Substitutions in a minibinder against a DUF6966 domain-containing protein

The starting design was a 65-residue minibinder whose second and third helices lay against the target, a DUF6966 domain-containing protein. All structures and effects on binding were predicted computationally, and none was measured.

Target sequence: MDAATSLEQSLRELNALLTSVGETYWAQWAARAAARIAAGGDAGDVRGVFGGMGSFSDLVIHPANGHAITDDQVAAVNRQLDELRQRIYAESQAV

Starting binder sequence: SDEEVEKIIDLLAIIIEKADELELLEILFRIALELAGKAEKEKHRSKFQHLLRKAYRKIEKAKAQ

Folding the sequences together gives this model.
């Protein structure tokens, strides 16, 4: 599977996770990014969201932040988000 | 004022860096989260968001021990 297809799949997985927990802003971003990659766009703007304070790299899913999970789900959801962040950034380097 | 908020950010960053106890780290996380939600300027919200992330990472590290 080529890098663009892998990146698109990872972004759609990210969209599904974020949608499931009520993180609307980054879910919508992930969907738009997946569509751009599917249409043959490069990954420059995907790489760009990992930079800077308060960026995607600093997102924490937590019920106190309005996310639709319970306290005991926080660790598992954020580990899943961390794995997606790492995978997406790595895949974006080849697109 | 911007100066007062920035001093709060600097102090919170120091406290989070030095904190090692899980209960304290959980309190600091919630403080940073509340301050991020109340920040009127994006530059301050971004800095508080970064601090709550640092506290969260320390919480995870403490739970792994």
């Amino acid at each position: 599977m080529d890098a663009a297809t892998s990146l698109e799949q990872s972004l759609r997985e990210l969209n599904a996770l974020l949608t499931s927990v009520g993180e609307t802003y980054w879910a919508q971003w992930a969907a738009r990014a997946a569509a751009r990659i599917a249409a043959g766009g490069d990954a420059g703007d995907v790489r760009g969201v990992f930079g800077g304070m308060g960026s995607f790299s600093d997102l924490v899913i937590h019920p106190a932040n309005g996310h639709a999970i319970t306290d005991d789900q926080v660790a598992a959801v954020n580990r899943q988000l961390d794995e997606l962040r790492q995978r997406i950034y790595a895949e974006s380097q080849a697109v | 004022s911007d100066e007062e908020v920035e001093k709060i950010i600097d102090l919170l960053a120091i406290i989070i860096e030095k904190a090692d106890e899980l209960e304290l780290l959980e309190i600091l996380f919630r403080i940073a989260l509340e301050l991020a939600g109340k920040a009127e300027k994006e530059k301050h919200r971004s800095k508080f968001q970064h601090l709550l992330r640092k506290a969260y990472r320390k919480i995870e590290k403490a739970k792994a021990q």

On binder helix 2, Phe29 rested on target Val60 and His62, and Leu33 on target Ala64 and Asn65, all loop residues. On helix 3, Ser46, Gln49 and His50 covered target Met53, Gly54 and Asp58, while binder Leu52, Arg53 and Tyr56 gathered around target Val60.

1. Tyr56Lys replaced a binder ring that lay against target Val60, Val74 and Asn78. The model expected binding to fall sharply, and the starting design remained the running best. The variant could not be placed reliably, plausibly because a flexible, charged side chain covers two valines poorly.

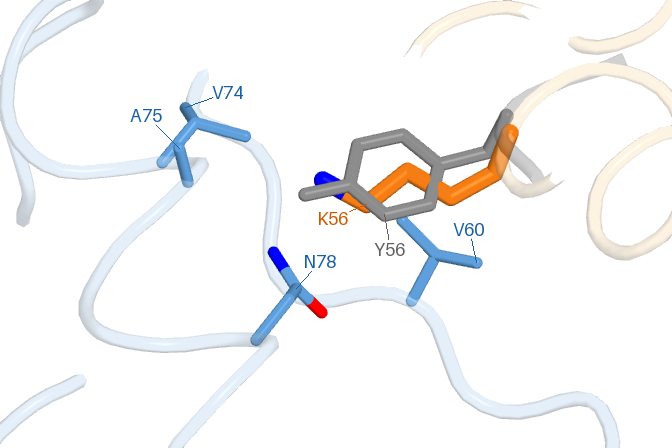
Tyr56Lys overlaid on the earlier pose, with the old side chain gray, the new one orange, and target Val60, Val74, Ala75 and Asn78 blue. Throughout, dashed lines are the polar contacts of just the one model drawn; the text goes by what most predictions agree on, which may be fewer bonds.

2. Arg53Lys changed a residue that hydrogen-bonded to the target's Ser57 backbone, touched Asp58 and Val60, and formed a salt bridge with Asp82 near Arg85. Predicted affinity increased relative to the running best, and the substitution was kept. Lysine retained these contacts except the salt bridge, so they did not explain the gain.

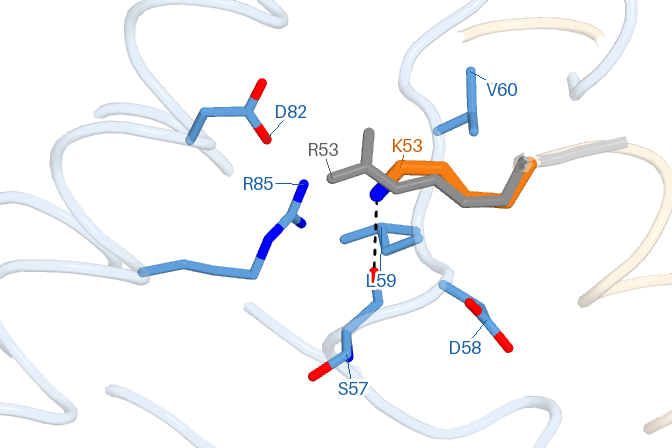
Arg53Lys with target Ser57, Asp58, Leu59, Val60, Asp82 and Arg85.

3. Phe29Leu exchanged the ring on target Val60 and His62 for a smaller aliphatic group. Computed binding strength seemed lower than for the running best, and Phe29 stayed. No dependable pose emerged, leaving it unclear why leucine fared worse in this background.

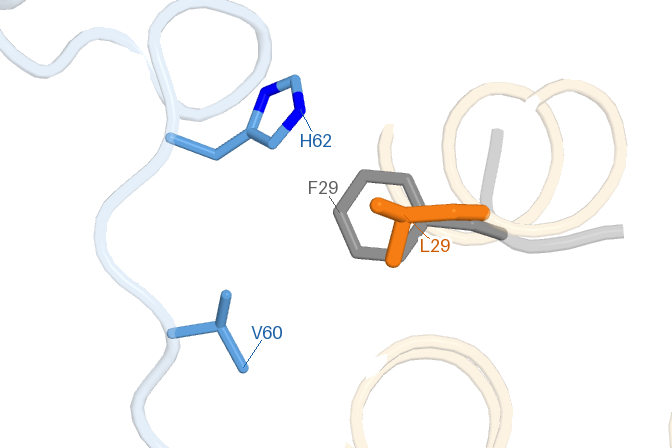
Phe29Leu with target Val60 and His62.

4. Leu52Ala shortened a side chain that touched target Val60. The model expected binding to rise, and alanine was carried forward. It made no persistent target contact, and binder Lys53 also lost touch with target Val60. These losses did not account for the improvement, but suggested that bulk at binder position 52 was dispensable.

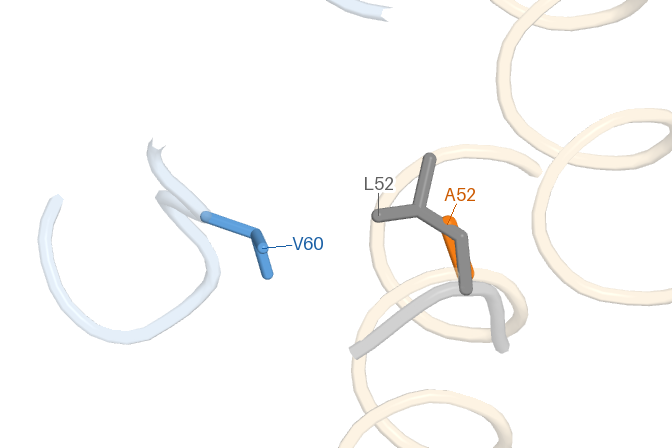
Leu52Ala with target Val60.

5. His50Glu replaced a residue that lay against target Met53 and Asp58 and hydrogen-bonded to the latter. Predicted affinity decreased greatly, and histidine was retained. The model found no reliable arrangement, probably because glutamate set one carboxylate against another and removed a hydrogen-bond donor.

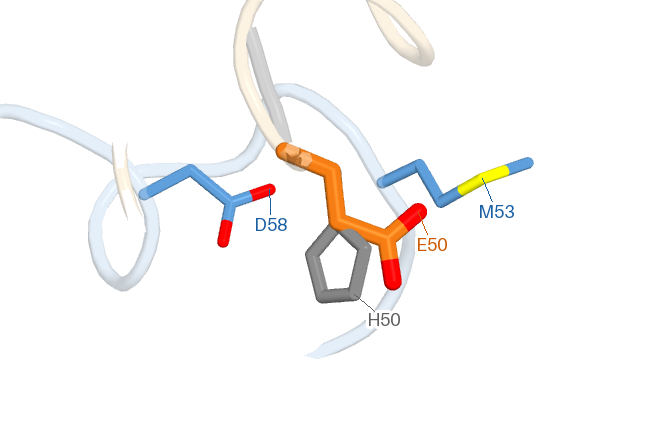
His50Glu with target Met53 and Asp58.

6. Leu33Lys altered the side chain resting on target Ala64 and Asn65. Modelled binding seemed far weaker than for the running best, which was unchanged. The pose was uncertain, but lysine may have had to shed water against a patch with no opposite charge to compensate.

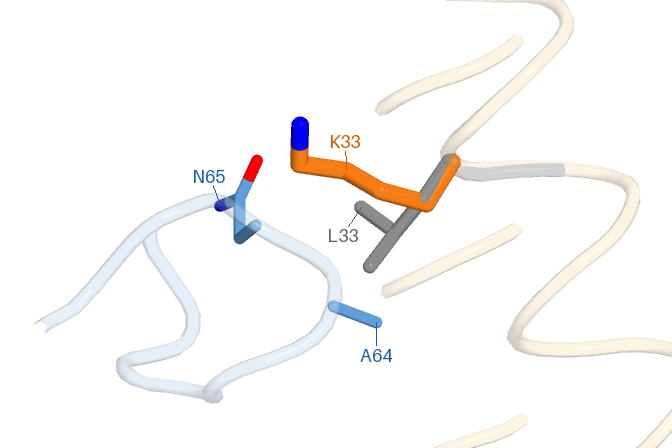
Leu33Lys overlaid on the earlier pose, with target Ala64 and Asn65.

7. Ser46Lys lengthened a residue that touched target Met53. Binding was expected to rise, and the variant became the running best. Lys46 reached both Met53 and Gly54 of the target, suggesting that its longer chain covered this loop better. Binder Lys53 regained target Val60 and the Asp82 salt bridge, while binder Gln49 lost its hydrogen bond to the target's Asp58 backbone.

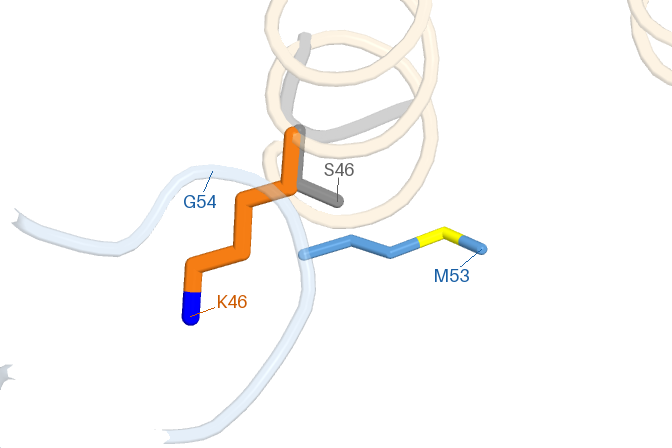
Ser46Lys with target Met53 and Gly54.

8. Tyr56Phe+Lys63Glu removed the hydroxyl from the ring on target Val60, Val74 and Asn78, and reversed the charge of a helix 3 residue without persistent target contact. Predicted affinity increased, and both substitutions were kept. Phe56 had the same partners as tyrosine, Glu63 stayed off the interface, and binder Lys53 lost its salt bridge to target Asp82. The hydroxyl appeared unnecessary, although neither substitution could be credited alone.

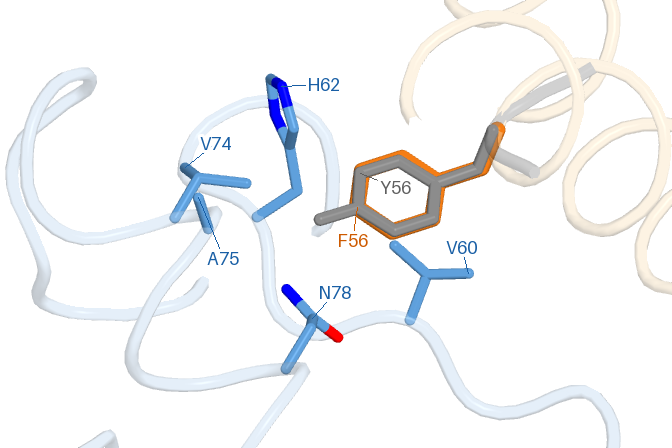
Tyr56Phe with target Val60, His62, Val74, Ala75 and Asn78.

9. Glu60Gln neutralized a helix 3 carboxylate near target Asp82. Computed binding strength seemed about level with the running best, so Glu60 stayed. Glutamine hydrogen-bonded to target Asp82, and binder Lys53 recovered its salt bridge there but lost its bond to the target's Ser57 backbone. The gains and the loss may have cancelled.

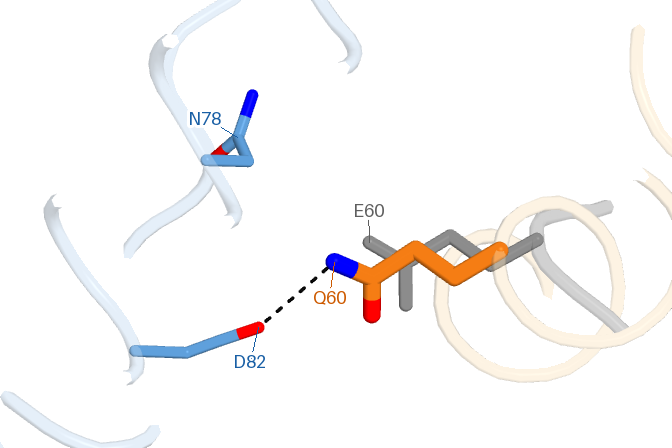
Glu60Gln with target Asn78 and Asp82.

10. Leu33Glu+Arg57Glu changed the leucine on target Ala64 and Asn65, along with a helix 3 arginine paired with target Asp82 near Arg85. The model expected binding to fall steeply, and neither was kept. Glu33 only grazed target Asn65, and Glu57 made no lasting contact. Binder Gln49 regained its bond to the target's Asp58 backbone, while binder Lys53 traded its bond to target Ser57 for the Asp82 salt bridge. Lost nonpolar packing and the charge reversal could both have contributed.

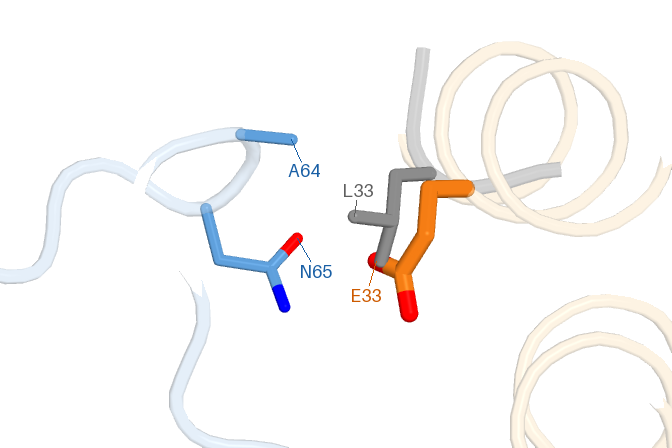
Leu33Glu with target Ala64 and Asn65.

11. Leu33Pro+Gln49Phe replaced the leucine on target Ala64 and Asn65 and the glutamine on target Gly54. Predicted affinity decreased markedly, and the pair was discarded. No trustworthy pose was obtained. Proline may have disrupted helix 2, or phenylalanine may have crowded the target loop, but their effects were not separated.

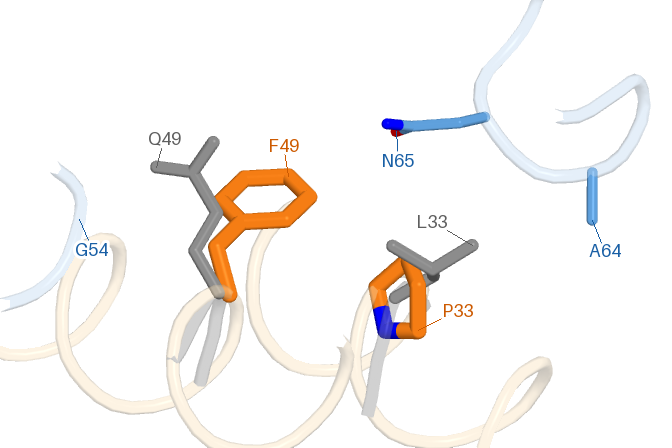
Leu33Pro+Gln49Phe overlaid on the earlier pose, with target Gly54, Ala64 and Asn65.

12. Gln49Ser shortened the side chain lying on target Gly54. Modelled binding seemed weaker than for the running best, and glutamine remained. Serine made only marginal contact with target Gly54 and Asp58, and probably lacked the reach to cover them.

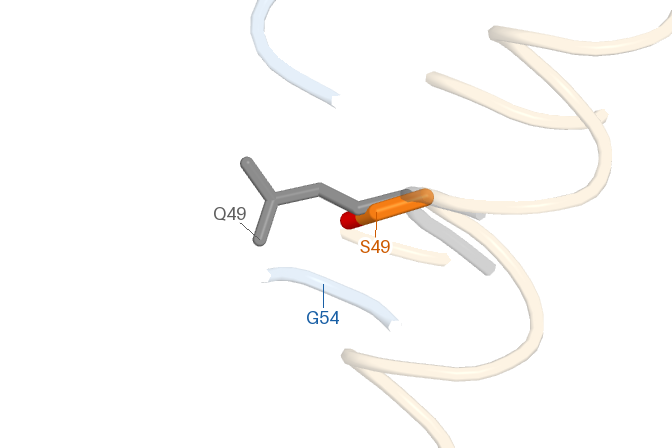
Gln49Ser with target Gly54.

13. His50Lys replaced the ring that touched target Met53 and hydrogen-bonded to target Asp58. The model expected a large fall in binding, and histidine stayed. Lysine kept the methionine contact but lost the aspartate despite its opposite charge. Together with His50Glu, this suggested that histidine's shape and hydrogen-bond geometry mattered more than charge alone.

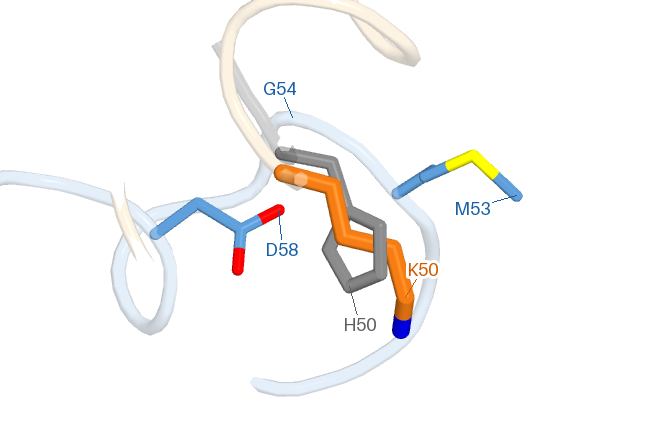
His50Lys with target Met53, Gly54 and Asp58.

14. Phe29Gln put an amide in place of the ring on target Val60 and His62. Predicted affinity decreased greatly, and the running best stood. Gln29 touched only His62, and binder Phe56 lost target Val74. Binder Leu33, Lys47 and Lys53 gained contacts with target His62, Met53 and Asp82, respectively, but these apparently could not offset a polar group in a partly nonpolar site.

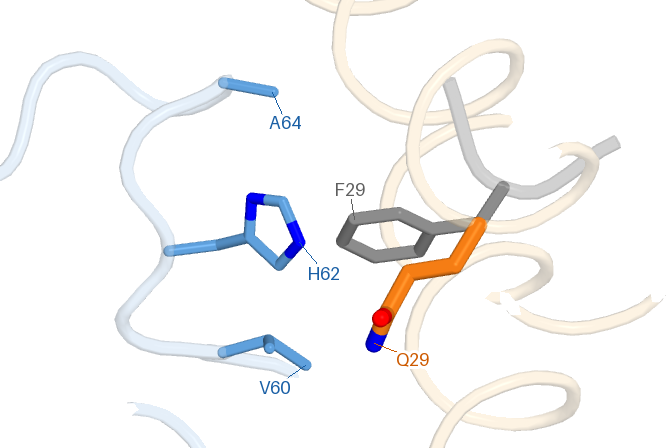
Phe29Gln with target Val60, His62 and Ala64.

15. Phe29Ser+Gln49Thr placed small hydroxyl-bearing residues where phenylalanine had met target Val60 and His62 and glutamine had met target Gly54. Computed binding strength seemed far lower than for the running best, and neither was adopted. The binder could not be positioned with confidence, perhaps because both helices lost contact surface at once.

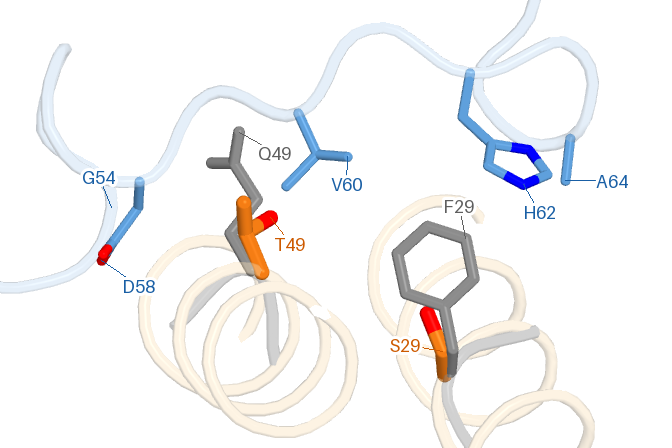
Phe29Ser+Gln49Thr overlaid on the earlier pose, with target Gly54, Asp58, Val60, His62 and Ala64.

16. Phe29Leu again replaced the ring on target Val60 and His62. The model expected binding to rise, and leucine was carried forward. Leu29 touched target His62, as did binder Leu33, and binder Lys47 reached target Met53. Phe29Gln had produced similar contacts, so leucine's nonpolar character may have made the difference. The reversal from trial 3 implied a dependence on the substitutions accepted in between, though the contacts did not show which.

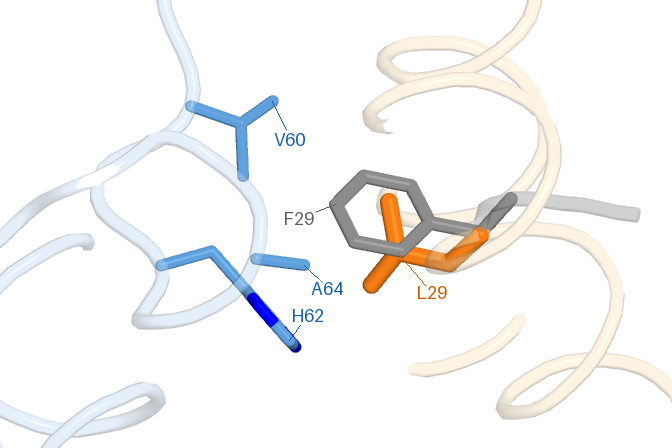
Phe29Leu with target Val60, His62 and Ala64.

17. Leu33Asn exchanged the leucine on target His62, Ala64 and Asn65 for a polar residue of similar size. Predicted affinity decreased, and leucine was retained. Asparagine kept the same partners, and the binder's Gly37 backbone gained a hydrogen bond to target Asn65. However, binder Arg30 lost target Ala64 and binder Phe56 lost target Val74. An amide was probably costlier to bury here than a hydrocarbon side chain.

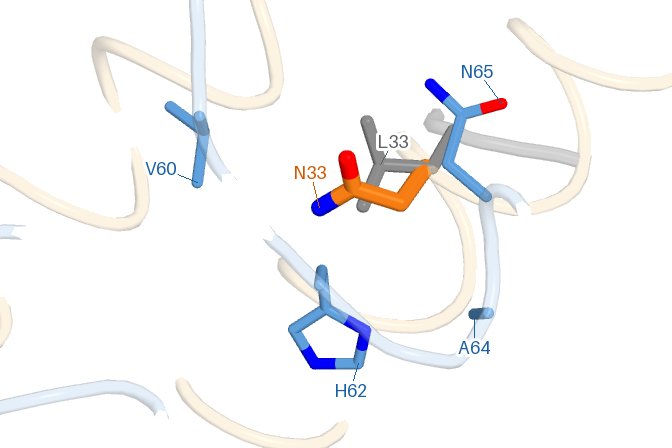
Leu33Asn with target Val60, His62, Ala64 and Asn65.

The best design overall came from trial 16 and carried Phe29Leu+Ser46Lys+Leu52Ala+Arg53Lys+Tyr56Phe+Lys63Glu. Its predicted binding was far stronger than that of the starting design, and its interface was modelled with confidence.

Final binder sequence: SDEEVEKIIDLLAIIIEKADELELLEILLRIALELAGKAEKEKHRKKFQHLAKKAFRKIEKAEAQ

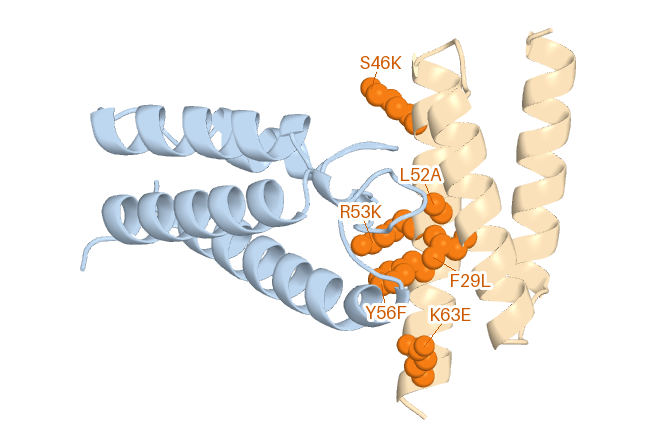
The final complex, with the target pale blue, the binder pale orange, and side chains that differ from the start as orange spheres.

The predictions favored nonpolar binder side chains over the target's Val60 to Asn65 loop and nearby Val74. These were an aromatic ring at position 56, leucine at 33, and leucine or phenylalanine at 29, depending on the background. Along helix 3, they favored His50 bonded to target Asp58, Lys53 against the target's Ser57 backbone, long side chains at 46 and 49 near target Gly54, and alanine over leucine at 52. Binder Arg30 and Arg57 formed salt bridges with target Asp71 and Asp82, respectively, although neither was tested alone. The predictions disfavored polar or charged residues at binder positions 29, 33 and 56, and either glutamate or lysine at 50. An added hydrogen bond or salt bridge did not reliably improve predicted binding.